User: The target is a DUF3108 domain-containing protein from Hymenobacter, possibly just one domain of it: MNRFLTFALPRPALLLGGALLALTSCSTTSRISMQVPAQLSAAAPLPVTGKQGFRHSYQFGEFATAQVKQGWFSTAAWSWGNAAGGWLPAPVWFDQTRARQKSSFTMQPVGGTAWEAQCAFFAHSDDLRLSPTPNSNVGVTLFSEELYSSIIKAPNQPTWQLILESKNQLGDRPQFARGTLSNGDSVLQVRPIAQLLRRDGRPMTLPFGVPVGYEFARPDGSVVAAVELMGRGRVWVAPTLTPAVKGPVAAALTAMLIHQQRM

The starting binder is a nanobody: QVQLVESGGGLVQAGGSLRLSCAASGSTFKPFAPGWYRQAPGKERELVAAIIQPRRFTYYADSVKGRFTISRDNAKNTVYLQMNSLKPEDTAVYYCAAWFADEQWLYWGQGTQVTVSS

In silico complex, binder last:
């Protein structure tokens, strides 16, 4: 099984004492793409575009954003430590990191209802570090949490909320963000997609099953939308979605694209 | 055009130690899922250790737990693999790999040979 490997690597196994120029002759990269959910394979992908001299819009298919605002990404970090000769047999530091960001945008399909989104990101991490140097440390994460929320509104429409959350603690396998998009009556599960395809079509994943995109599914398991968060991004939307659902879904997909580096 | 440059391999006696380094160049600041892989002759390439940003979670293959330590230095954009208590079965070509969020490429270093003599 060749998840991250090709057995037929043509390059030398050893480059002892070689000049850096030998590295340029042995380019080794693997093109990868998200595996699209089977229920959406017949839908044409909608490439994400939106740079128009300024990075203030996102467009895919019939949808375009306006008034994209990203607040400052705020981080705070505290370290408490026991320098050499403290209570413990070896120096230990406790690091606490918090991050937050707010953003907002308007998402409107051509000729349709404008949906406004107010988004908030929060992250928290508690770490035990065994080195005085944070940039060269060895340590373990005791607890981490990420929360992403978007409130999506339009006139005379129910309010929708996107909620994505992950919590991790020492001893667990890494858990990645997942959650729901709902308005109280309708619910879509928002689930990570970790399956990738190599250029040759063989499946693979990144370590730990790190997600490269997300799918939106009804409670019966049918998938109605997906987003690839790699590169510029791509979007899939089932043609069976009504405009009343498609708008909030498009807004949720956009919120995730705006925050892709945090997922 | 990202390049991963590996160093630190070599020949070592069983029980010895080596430290592998992987420096990333080409301007991305934070590889999302950097990791070390190895391939022994006649075997498939396997994941040895990895770090997930931003939570500093680490993964180790069962065969190396307690002996190997992965770490990173964000200021130098470098990932390390400290290998202690080396065994002959650790003999392999070790590869650094990383995915960068703004690209659709998984990058691999050229590999560095680690040979552990009995």
């Amino acid at each position: 099984m060749n998840r991250f490997l090709t057995f037929a690597l043509p390059r030398p196994a050893l480059l002892l004492g070689g000049a850096l120029l030998a590295l340029t002759s042995c380019s080794t990269t693997s093109r990868i793409s998200m595996q699209v959910p089977a229920q959406l394979s017949a839908a044409a992908p909608l490439p994400v575009t939106g740079k128009q001299g300024f990075r203030h819009s996102y467009q895919f298919g019939e949808f375009a954003t306006a008034q994209v605002k990203q607040g400052w990404f705020s981080t705070a970090a505290w370290s408490w430590g026991n320098a050499a000769g403290g209570w413990l047999p070896a120096p230990v530091w406790f690091d606490q990191t918090r991050a937050r960001q707010k953003s907002s945008f308007t998402m409107q399909p051509v000729g349709g209802t404008a949906w406004e989104a107010q988004c908030a990101f929060f992250a928290h991490s508690d770490d035990l570090r065994l080195s005085p140097t944070p940039n060269s440390n060895v340590g373990v994460t005791l607890f981490s949490e990420e929360l992403y929320s978007s409130i999506i509104k339009a006139p005379n429409q129910p309010t929708w909320q996107l909620i994505l959350e992950s919590k991790n603690q020492l001893g667990d396998r890494p858990q990645f963000a997942r959650g729901t998009l709902s308005n109280g009556d309708s619910v879509l599960q928002v689930r990570p997609i970790a399956q990738l395809l190599r250029r040759d079509g063989r499946p693979m994943t990144l370590p730990f099953g790190v997600p490269v995109g997300y799918e939106f599914a009804r409670p019966d398991g049918s998938v109605v939308a997906a987003v690839e968060l790699m590169g510029r991004g791509r979007v899939w939307v089932a043609p069976t979605l009504t405009p009343a659902v498609k708008g909030p879904v498009a807004a949720a997909l956009t919120a995730m694209l705006i925050h892709q580096q945090r997922m | 055009q990202v390049q991963l440059v590996e160093s630190g391999g070599g020949l070592v006696q069983a029980g010895g130690s080596l430290r592998l380094s992987c420096a990333a160049s080409g301007s991305t600041f934070k590889p999302f899922a950097p990791g070390w892989y190895r391939q022994a002759p006649g075997k498939e390439r396997e994941l040895v250790a990895a770090i997930i940003q931003p939570r500093r979670f680490t993964y180790y293959a069962d065969s190396v737990k307690g002996r190997f330590t992965i770490s990173r230095d964000n200021a130098k954009n470098t990932v390390y693999l400290q290998m202690n208590s080396l065994k002959p079965e650790d003999t392999a070509v070790y590869y650094c790999a990383a995915w960068f969020a703004d690209e659709q490429w998984l990058y691999w270093g050229q590999g560095t040979q680690v040979t552990v003599s009995s």

Where does it sit?

Expert: With each chain numbered sequentially, CDR3 runs along the target's Thr29 to Ile32 strand and reaches Met230. CDR2 meets the target's Pro207, Phe208 and Val210, plus a polar area around Thr141. Structures and binding changes here are all computed by a model, not measured.

User: Take W105Y with L106I, in CDR3. Trp105 rests on the target's Thr29, Ser30 and Arg31. Leu106 makes a backbone hydrogen bond with Ser30 and touches Ile32 and Met204. Does binding improve over the start?

Expert: Yes, predicted binding improves, making this the current lead. Tyr105 stays against Thr29 and Arg31 and adds a hydrogen bond to Arg31, while Ile106 keeps leucine's contacts. Tyrosine may suit this polar surface, and β-branched isoleucine favors strand geometry, but neither substitution is tested alone.

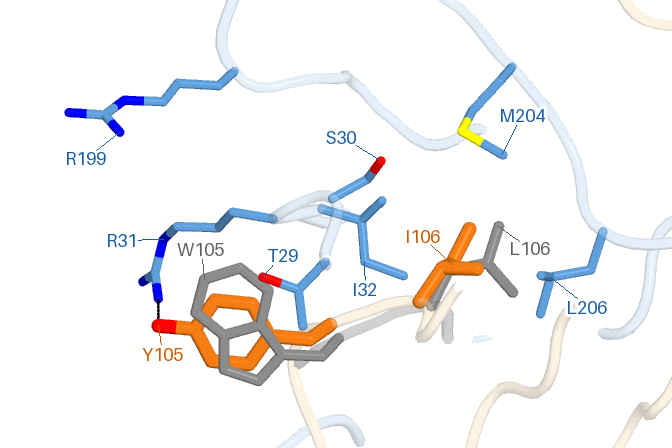
W105Y and L106I near the target's Thr29 to Ile32 and Met204, with old side chains gray, new ones orange and target residues blue. Throughout, dashed lines are the polar contacts of just the one model drawn; the discussion ignores those that don't recur across predictions.

User: Ala33 in CDR1 has no steady contact. Gln104 hydrogen-bonds to the target's Arg31, Glu228 and Ile32 backbone, and touches Met230. Does A33I with Q104D compromise binding?

Expert: No, it is a predicted improvement and becomes the current lead. Ile33 reaches the target's Pro207 and Val210. Asp104 keeps the backbone bond, gives up Glu228 and forms a salt bridge with Arg31. Added hydrophobic packing, charge pairing or both could be responsible.

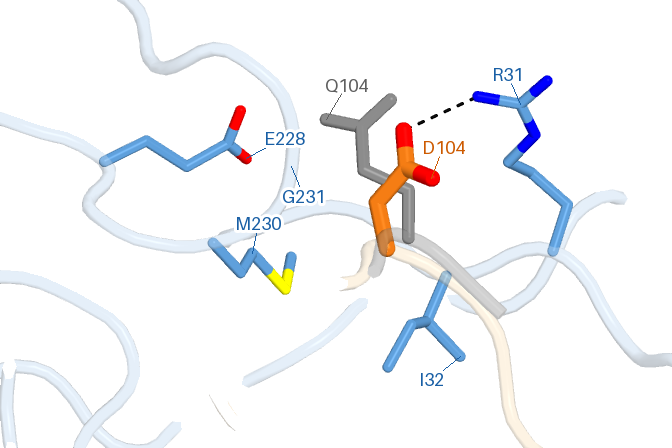
Q104D beside the target's Arg31, Ile32, Glu228 and Met230.

User: Arg56 in CDR2 bonds to the target backbone at Pro134 and Ser136 and touches Asn137, but lies near the like-charged Arg129. Does R56L improve affinity?

Expert: No, predicted affinity is steady, so the current lead stays. The binder shifts, and Leu56 settles against the target's Thr141. Relief from repulsion may offset the lost hydrogen bonds.

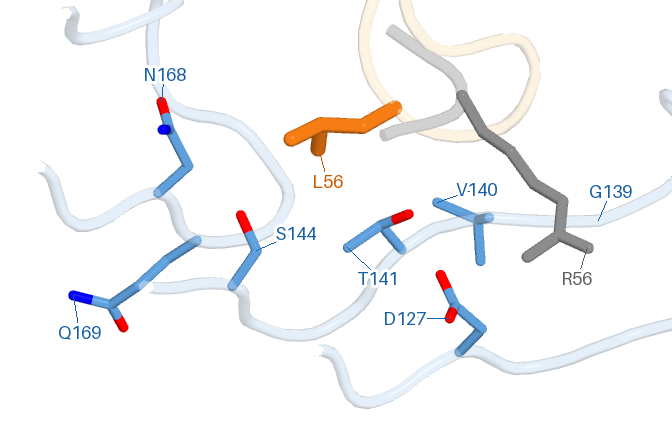
R56L with the target's Asp127, Thr141 and Asn168.

User: Ala50 in CDR2 sits on the target's Pro207, while Glu103 in CDR3 only grazes Met230 and Gly231. Evaluate A50V with E103Q: better, worse or equivalent?

Expert: A far worse binder, by prediction, and it is dropped. Val50 adds contact with the target's Phe208, and Gln103 remains peripheral. The binder's framework Glu44 loses salt bridges to the target's Arg198 and Arg202. Valine might crowd a snug spot, but the contacts don't clearly explain so large a fall.

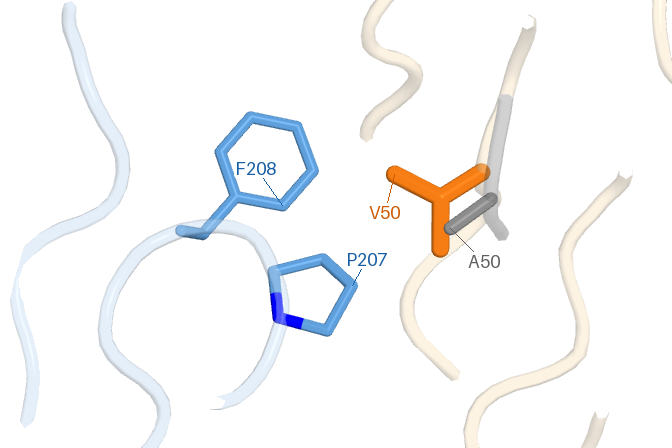
A50V next to the target's Pro207 and Phe208.

User: Phe32 in CDR1 now has no steady contact, and Ile106 lies on the target's Ile32 and Met204, backbone-bonded to Ser30. Should F32Y with I106V be avoided?

Expert: Yes, predicted binding drops. Tyr32 finds no steady partner either. Val106 keeps the target's Ser30 and Ile32 but loses Met204. The shorter side chain may fill this hydrophobic patch less well, though an indirect effect of Tyr32 is possible.

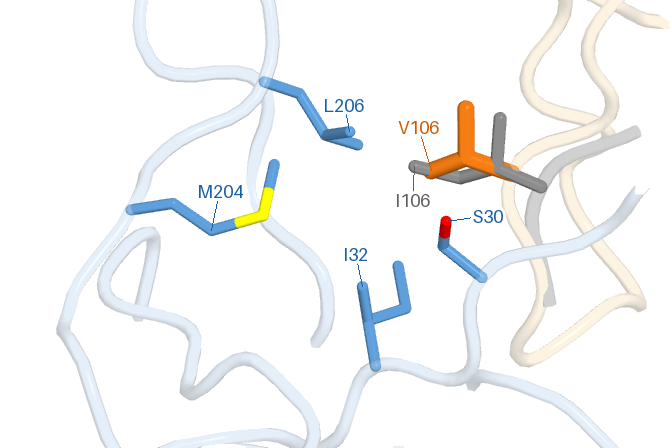
I106V with the target's Ser30, Ile32 and Met204.

User: Tyr59 in CDR2 touches the target's Phe208. Asp104 pairs with Arg31, bonds to the Ile32 backbone and contacts Met230 and Gly231. Does Y59P with D104W bind better than the current lead?

Expert: No, modelled binding declines. Pro59 still meets Phe208. Trp104 keeps the backbone bond and spreads over the target's Ile32 to Met34, Val212, Glu228 and Met230, but the salt bridge goes and the binder shifts. Tryptophan's bulk may displace it, and proline may distort the binder's own strand.

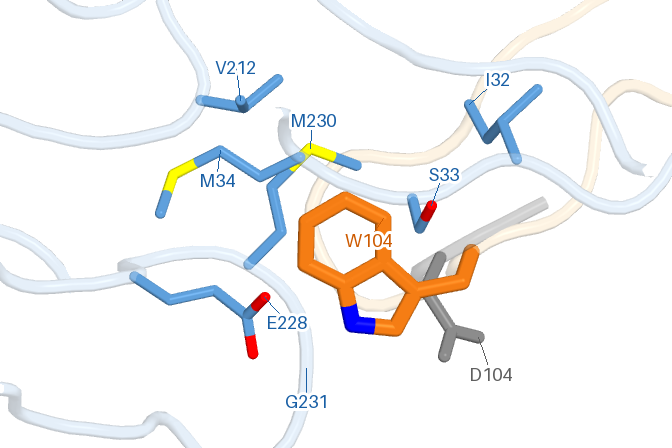
D104W among the target's Ile32, Met34, Val212 and Met230.

User: Arg55 in CDR2 hydrogen-bonds to the target's Thr141 and Ser144 and forms a salt bridge with Glu146. Ile106 lies along Ser30, Ile32 and Met204. Does R55S with I106F compromise binding?

Expert: Yes, predicted binding suffers greatly, so the pair is discarded. The model cannot place this design reliably, leaving no new contacts to read. Serine lacks arginine's reach and charge, and phenylalanine may be too large here. Either could be the cause.

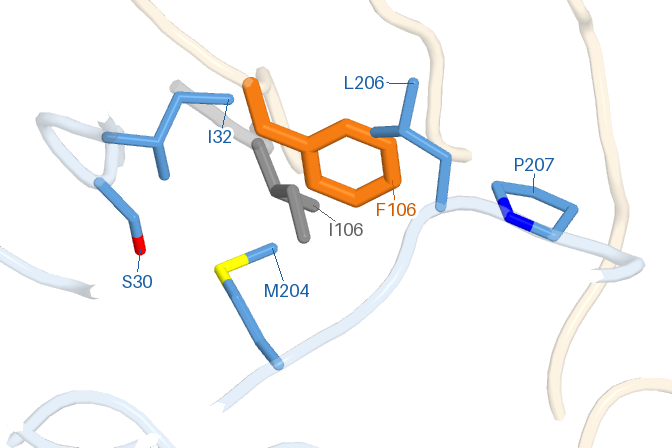
I106F near the target's Ser30, Ile32, Met204 and Leu206.

User: Ile52 in CDR2 touches the target's Phe208 and Val210. Does I52T raise affinity?

Expert: No, computed affinity is about level, and Ile52 stays. Thr52 keeps Phe208 but loses Val210. The binder's Ile33 and Ala50 both gain contact with Phe208, which may compensate for the smaller, more polar side chain.

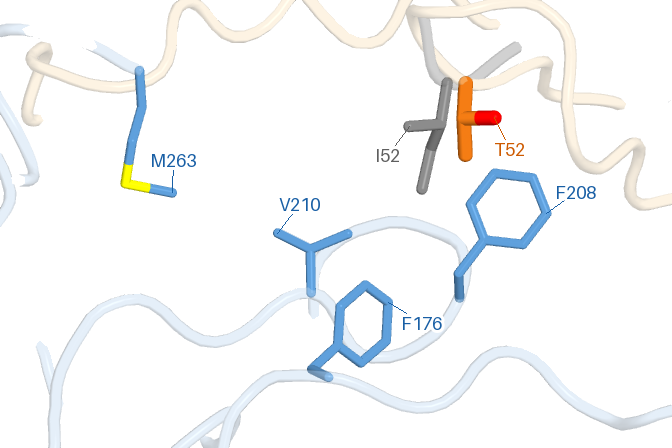
I52T beside the target's Phe208 and Val210.

User: Pro31 in CDR1 just brushes the target's Met263, and Tyr105 rests on Thr29 and Arg31. How does P31V with Y105M compare?

Expert: It is a worse binder in the prediction and is set aside. Val31 leans more fully on Met263, and Met105 keeps tyrosine's partners, while the binder's Arg55 loses its salt bridge to the target's Glu146. Losing proline's rigidity or tyrosine's flat ring might matter, but the two cannot be separated.

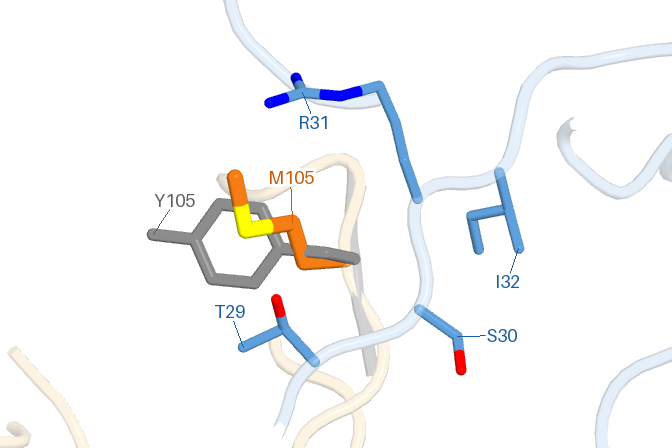
Y105M along the target's Thr29 to Ile32.

User: Gln53 in CDR2 has no steady contact, and Asp104 still pairs with the target's Arg31 and bonds to Ile32. Should Q53F with D104W be avoided?

Expert: Yes, binding is expected to drop. Phe53 only skims the target's Asn137. Trp104 again makes broad contact without the salt bridge, and the binder again shifts. Both designs containing it decline, which suggests tryptophan fits poorly, although it is never isolated.

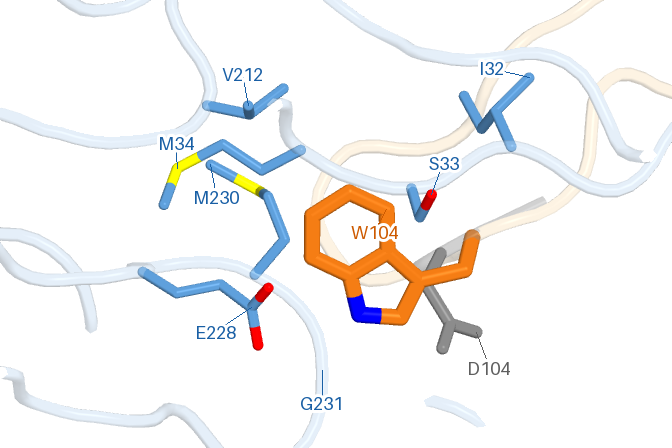
D104W with the target's Ile32, Ser33, Glu228 and Met230.

User: The binder's Phe29, in CDR1, has no steady contact with the target. Does F29R improve on the current lead?

Expert: Yes, predicted binding improves, and this becomes the current lead. Arg29 has no steady partner either, so the contacts don't explain the gain; a change in loop shape is one possibility. The binder's Arg56 even loses its bond to the target's Ser136, and Ile106 leaves Met204, so neither contact seems essential.

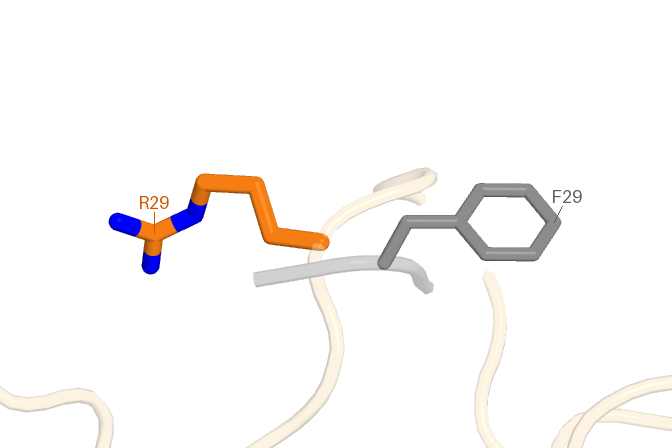
F29R, with no target residue close enough to draw.

User: In this lead, Asp104 bonds to the target's Ile32 backbone and touches Gly231, without the Arg31 salt bridge. Tyr105 rests on Thr29. Does D104R with Y105Q compromise binding?

Expert: Yes, severely in the prediction, so neither is kept. The binder shifts. Arg104 touches Met230 and Gly231 but loses the backbone bond, and Gln105 hardly reaches Thr29. The binder's Asp102 and Trp108 also lose hydrogen bonds to the target's Gly231 and Ser30. A long, positive side chain near the target's Arg31, loss of the ring, or both may loosen CDR3 from the strand.

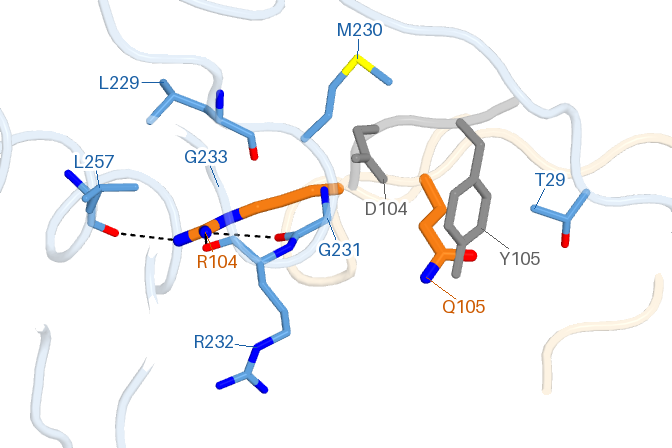
D104R and Y105Q near the target's Thr29, Met230 and Gly231, with the old binder laid onto the new pose.

User: In CDR3, Ala101 makes only glancing contact with the target's Leu229, Met230 and Gln260, as does Glu103 with Met230 and Gly231. Does A101N with E103W improve affinity?

Expert: No, predicted affinity holds steady, and the current lead is unchanged. Asn101 gains a hydrogen bond to Gln260 involving the backbone, while Trp103 stays at the margin. Both probably lie too near the interface's edge to add much.

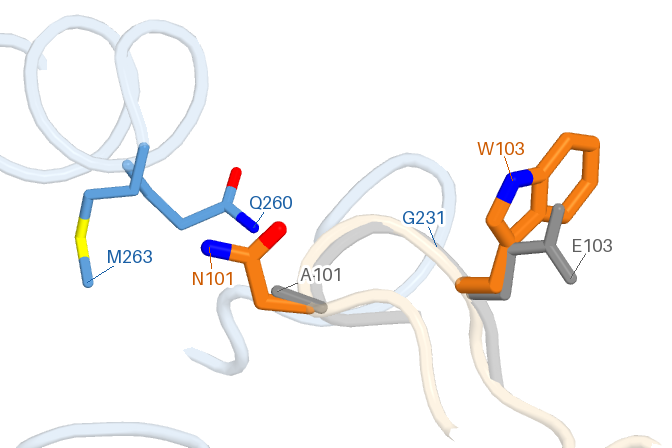
A101N and E103W near the target's Gly231, Gln260 and Met263.

User: Tyr107 in CDR3 lies against the target's Thr29. Is Y107L better, worse or equivalent?

Expert: Equivalent, as modelled, so Tyr107 stays. Leu107 only brushes the target's Ser27 to Thr29, and the binder's Trp108 loses packing on Thr28 and Thr29. The binder's Gln3 gains a hydrogen bond to Ser27 and Ile106 regains Met204, perhaps balancing those losses.

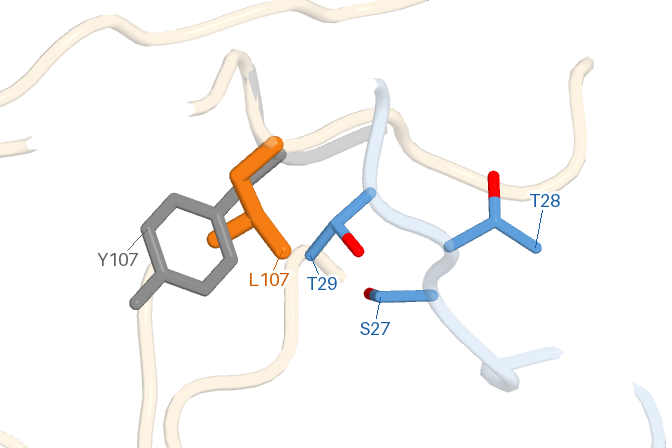
Y107L beside the target's Ser27, Thr28 and Thr29.

User: Which design is best overall?

Expert: The one carrying F29R, A33I, Q104D, W105Y and L106I. It is predicted to bind far better than the start, with moderate confidence in the modelled interface: QVQLVESGGGLVQAGGSLRLSCAASGSTRKPFIPGWYRQAPGKERELVAAIIQPRRFTYYADSVKGRFTISRDNAKNTVYLQMNSLKPEDTAVYYCAAWFADEDYIYWGQGTQVTVSS

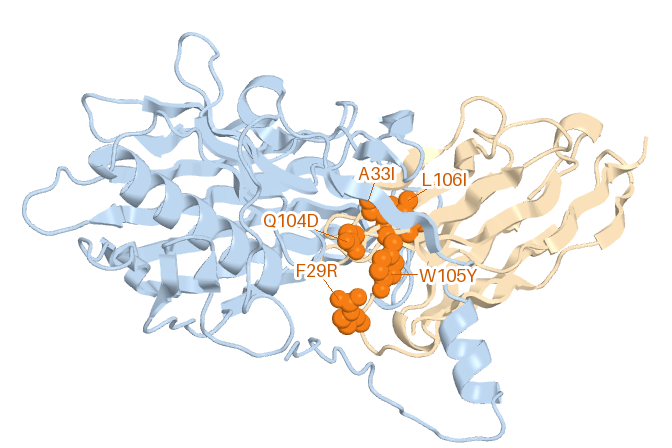
The final complex, target pale blue and binder pale orange, with side chains that differ from the start as orange spheres.

User: What does this target want from a binder?

Expert: The predictions favor an extended CDR3, with the binder's Asp104, Ile106 and Trp108 backbone-bonded to the target's Ile32, Ser30 and Thr28. They favor a compact acidic residue at binder position 104, an aromatic ring at 105 and a medium-sized hydrophobe at 106.

The target's hydrophobic stretch from Leu206 to Val212 is covered by the binder's Ile33, Ala50, Ile52, Tyr59 and Trp99, and the predictions support keeping 33 hydrophobic and 50 small. The binder's Arg55 is worth retaining near the target's Thr141, and Arg29 is favored for unclear reasons. Binder positions 52, 56, 101, 103 and 107 tolerate some change without predicted gain.

The predictions discourage tryptophan or arginine at 104, methionine or glutamine at 105, valine or phenylalanine at 106, valine at 50 and proline at 59. Each appears only alongside another substitution, so these cautions are tentative.